The target was a 3'-5' exonuclease from the PVC group of bacteria, possibly a single domain of it.

Target sequence: MHSPAPLGLEAGARMFALALLLGSVRPGIAAPAFPEFPYPATEKVNRLTFTAFDTETTGFDPHGDRIVEIGAVRFSLGGEIVATNWLINPCRHIPRYLKSVHGITDEMVRNAPVFGEVYPCFLQFCKGTLLLAHNAGFDVSFINAELQRAGLTSPSLPVLDTLRIFRTWYPASPSHSLPSLVKWLRLPHGRFHRAGNDAYYVALIFRRYSAGQLESLRDLLSDAGERVLWISPQ

Starting nanobody, numbered sequentially along the chain: EVQLVESGGGLVQAGESLRLSCAASGSIANAQFAGWYRQPPGKQREGVAAIHVGDAIKYAESVKGRFAISKANAKNTVYLQMNSLRPEDTAVYYCKVILNNVSYWGQGTQVTVSS

Every structure and effect described here is a model's prediction, and none has been checked by measurement.

## Step 1: A56T

We began with A56T, in the binder's CDR2 loop, where Ala56 rested against the target's Asn135, Gly137 and Phe138. The variant was predicted to bind far worse, and we kept the starting design.

The model could no longer place the binder reliably. Threonine branches right beside the backbone, and this close-fitting spot probably had room for little more than alanine's methyl group.

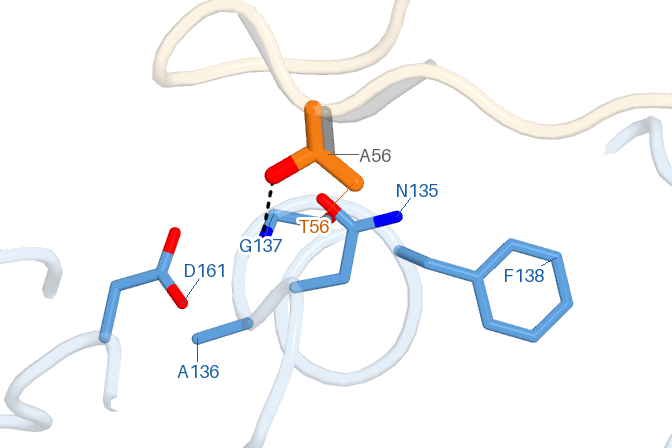
A56T near the target's Asn135, Gly137 and Phe138, with the old side chain in gray, the new one in orange and target residues in blue. Each close-up shows one of several predicted models, with close polar atoms joined by dashes; the discussion ignores those that don't recur across predictions.

## Step 2: K58R

Next came K58R, also in CDR2, where Lys58 lay against the target's Phe60 and Phe138. Under this substitution the predicted interface became weaker, so lysine stayed.

Arginine reached the same rings, but elsewhere the binder's Lys96 lost its packing against the target's Asp61. The charge was unchanged, so perhaps the broader tip of arginine disturbed the fit.

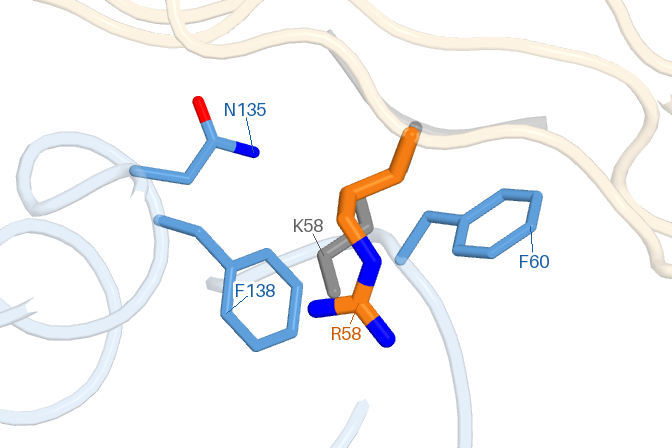
K58R with the target's Phe60, Asn135 and Phe138.

## Step 3: V53I + I57F

This step combined two CDR2 substitutions, V53I + I57F. Val53 touched the target's Gly137, while Ile57 hydrogen-bonded through its backbone to the target's Asn135. The modelled association was stronger than in the running best, and both substitutions were carried forward.

Ile53 now reached Val140 as well as Gly137, and Phe57 kept the backbone bond. The binder also shifted, and its Ser103 gained a hydrogen bond to the target's His63. Extra hydrophobic contact at Val140 was a plausible contributor, but this step could not separate the two substitutions.

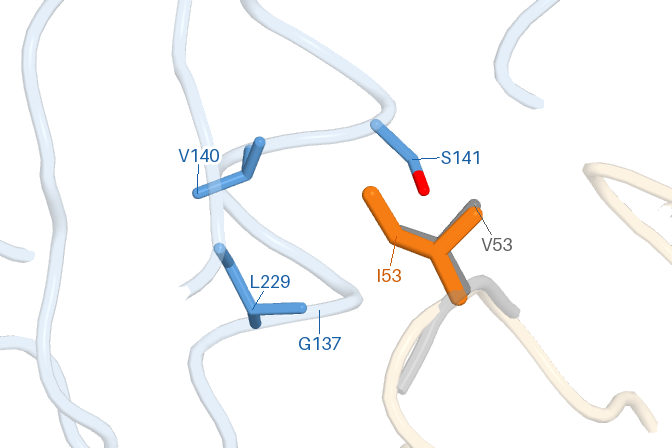
V53I with the target's Gly137, Val140, Ser141 and Leu229.

## Step 4: A56Q

With A56Q we returned to the alanine beside the target's Asn135, Gly137 and Phe138. The prediction flagged a large loss of affinity, and the substitution was dropped.

Again no dependable binding arrangement emerged. Branched threonine and long, flexible glutamine had fared alike, which suggested a shortage of space, although both also added polarity.

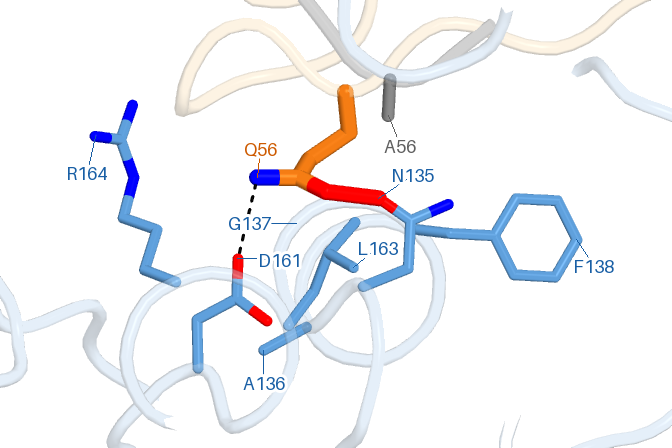
A56Q with nearby target residues, including Asn135, Gly137, Phe138 and Asp161.

## Step 5: N101Y

N101Y took us to CDR3, where Asn101 only grazed the target's His63 and Gln148. This variant was expected to bind worse than the running best, so asparagine remained.

The tyrosine did settle against Gln148, and the contacts offered no clear explanation for the loss. An added contact need not mean a better design.

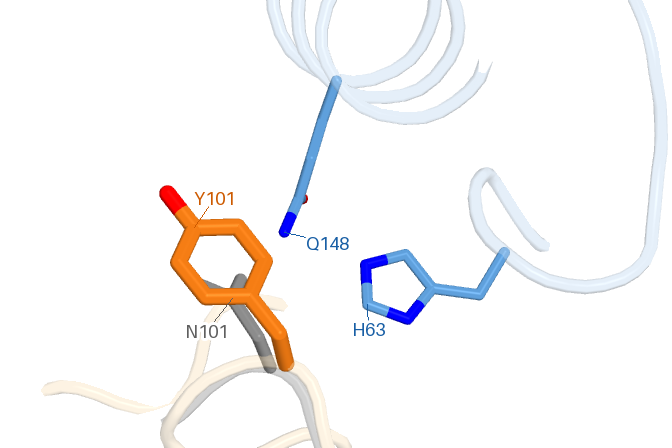
N101Y with the target's His63 and Gln148.

## Step 6: K58Y + V102Y

We then looked at K58Y + V102Y. Lys58 sat against the target's Phe60 and Phe138, and Val102, in CDR3, brushed its His63. With this pair the computed interface became much weaker, and neither substitution was kept.

Tyr58 still met both phenylalanines, while Tyr102 found no lasting partner. Recalling arginine at 58, we might suspect that a slender lysine fitted those rings best, but either tyrosine could have been responsible.

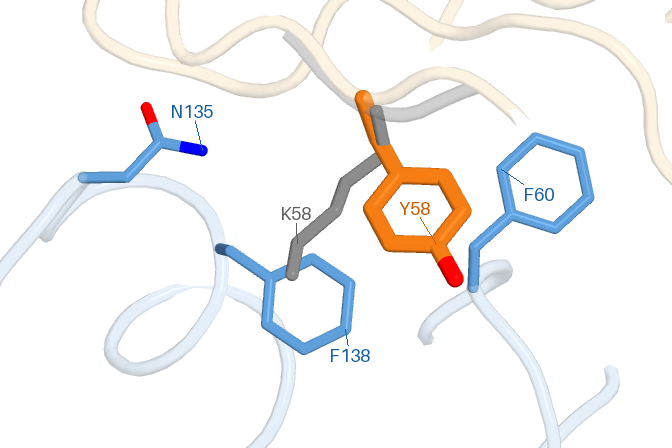
K58Y with the target's Phe60, Asn135 and Phe138.

## Step 7: V102L

V102L changed only the valine that brushed the target's His63. Predicted binding was about as strong as in the running best, which stayed as it was.

Leucine made the same faint contact. The position seemed to lie at the edge of the interface, where a slightly longer aliphatic side chain had little to gain.

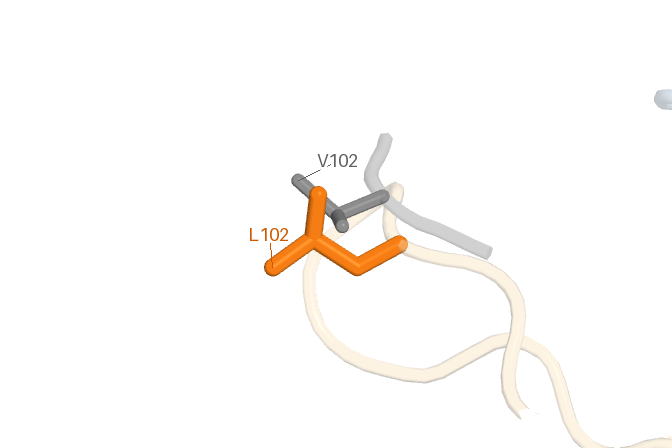
V102L, with no target residue close enough to be drawn.

## Step 8: I53F + K96R

The next pair was I53F + K96R. Ile53 covered the target's Gly137 and Val140, while Lys96, in CDR3, lay against the target's Asp61 and formed a salt bridge with it. The model pointed to a large drop in affinity, so both original residues stayed.

It found no convincing placement for this variant. A rigid ring might have been too bulky against the helix carrying Gly137, or arginine might have upset the salt bridge's geometry. Neither was tried alone.

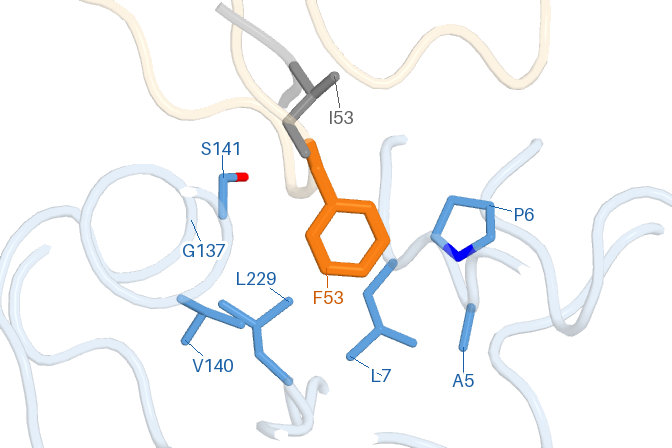
I53F with surrounding target residues, including Gly137, Val140, Ser141 and Leu229.

## Step 9: H52Y

H52Y concerned a CDR2 histidine that hydrogen-bonded to the backbone of the target's Phe60 and touched Pro62, Phe138 and Ser141. The variant was predicted to bind better and became the running best.

Tyrosine preserved the hydrogen bond and the contacts with Pro62 and Phe138, while adding packing against Phe60 and Gly137. The Ser141 contact disappeared, as did the one between the binder's Ala56 and Phe138. The larger ring probably filled this mostly hydrophobic patch more fully while still offering a hydrogen-bonding group.

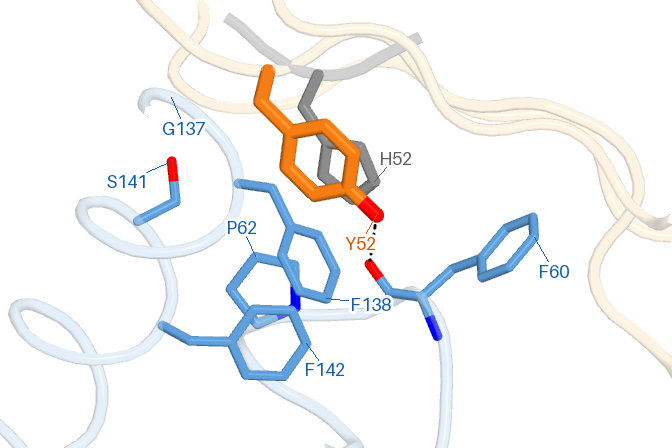
H52Y with target residues including Phe60, Pro62, Gly137 and Phe138.

## Step 10: S103D

In CDR3, S103D replaced the serine that hydrogen-bonded to the target's His63. Under this substitution the modelled interface grew stronger, and we carried it forward.

Aspartate kept the bond and also pressed against the histidine. A carboxylate is a good hydrogen-bond acceptor and would be especially suitable if His63 carried some positive charge, which may explain the gain.

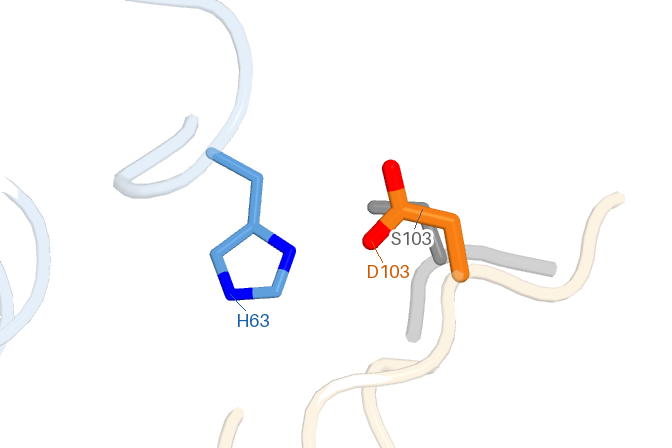
S103D with the target's His63.

## Step 11: F57Y

F57Y added a hydroxyl to Phe57, whose link to the target was its backbone hydrogen bond with Asn135. The expected binding roughly matched that of the running best, so phenylalanine stayed.

Tyrosine made the same bond and nothing new, as we might expect for a residue working through its main chain.

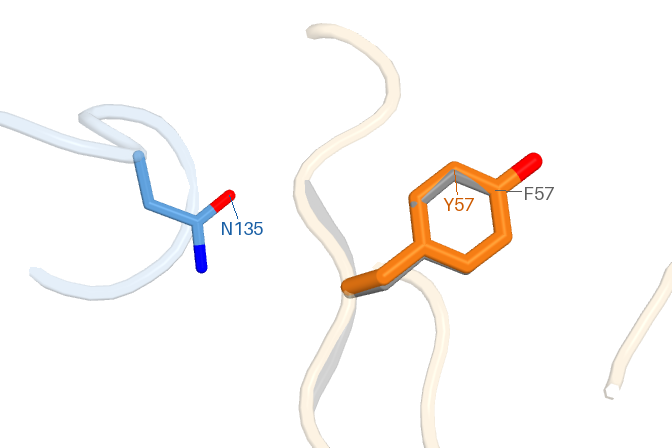
F57Y with the target's Asn135.

## Step 12: F57I

F57I restored the starting residue at that same position, bonded through its backbone to the target's Asn135. The prediction signalled little change in affinity, and we again kept Phe57.

The backbone bond survived, although the binder's Lys58 lost contact with the target's Phe60. Such tolerance hinted that Ile53 had mattered more in step 3, though the surrounding design had since changed.

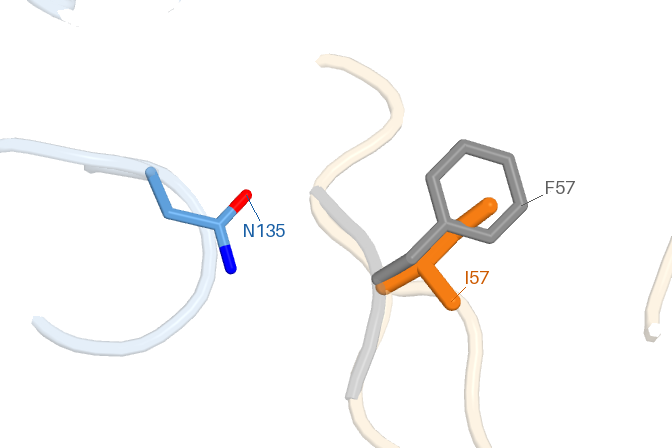
F57I with the target's Asn135.

## Step 13: F33R

F33R moved us to CDR1, where Phe33 rested on the target's Pro62. This variant was computed to bind far worse and was set aside.

The model could not settle on a trustworthy complex. The target's nearby Asp61 might have seemed a partner for arginine, but losing a flat ring against proline, and adding positive charge near the binder's Lys96, probably outweighed any attraction.

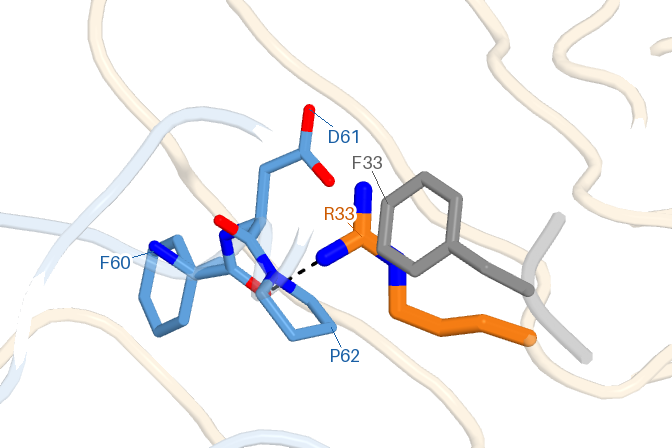
F33R with the target's Phe60, Asp61 and Pro62.

## Step 14: F33Y

F33Y put tyrosine in place of the same phenylalanine on the target's Pro62. The predicted interface became neither clearly stronger nor weaker, leaving the running best unchanged.

The binder shifted, and Tyr33 touched Asp61 as well as Pro62. Keeping the ring seemed sufficient, with the hydroxyl adding no evident benefit.

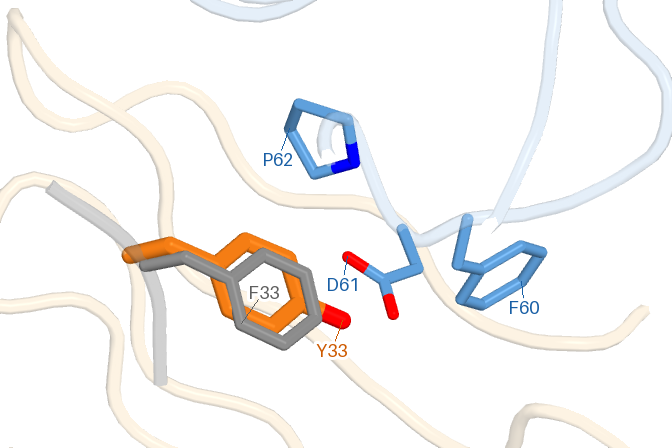
F33Y with the target's Phe60, Asp61 and Pro62.

## The resulting design

The best design overall carried H52Y + V53I + I57F + S103D. It was predicted to bind far better than the start, with a confidently modelled interface.

Final sequence: EVQLVESGGGLVQAGESLRLSCAASGSIANAQFAGWYRQPPGKQREGVAAIYIGDAFKYAESVKGRFAISKANAKNTVYLQMNSLRPEDTAVYYCKVILNNVDYWGQGTQVTVSS

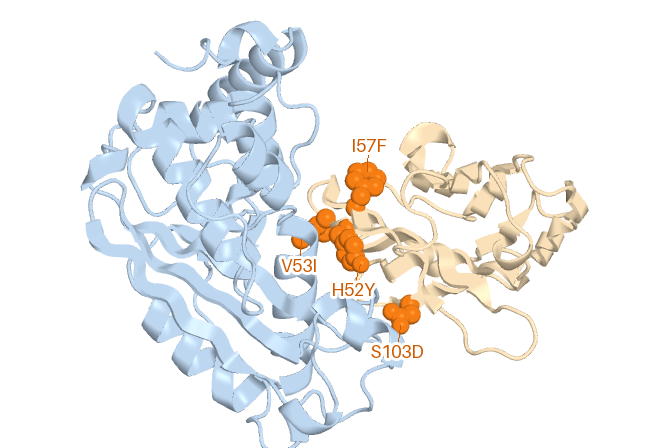
The whole final complex, with the target in pale blue, the binder in pale orange and the side chains that differ from the start as orange spheres.

So what did this target want? The predictions favored a close-fitting CDR2, with tyrosine at 52 bridging the target's Phe60 and Phe138, a medium aliphatic side chain at 53 against Gly137 and Val140, tiny alanine at 56, and lysine at 58 along the aromatic rings. Position 57 bonded to the target's Asn135 through its backbone and accepted each hydrophobic or aromatic side chain tried, while the binder's Gly54 backbone and Asp55 carboxylate held the target's Arg227.

Along the target's loop from Asp61 to His63, the favored binder offered an aromatic ring at 33 for Pro62, lysine at 96 for Asp61, and isoleucine at 98 and aspartate at 103 for His63. The predictions argued against larger polar residues at 56, arginine at 33 or 58, and tyrosine at 101. The pairs I53F + K96R and K58Y + V102Y were also strongly disfavored, though the blame within each remained unresolved.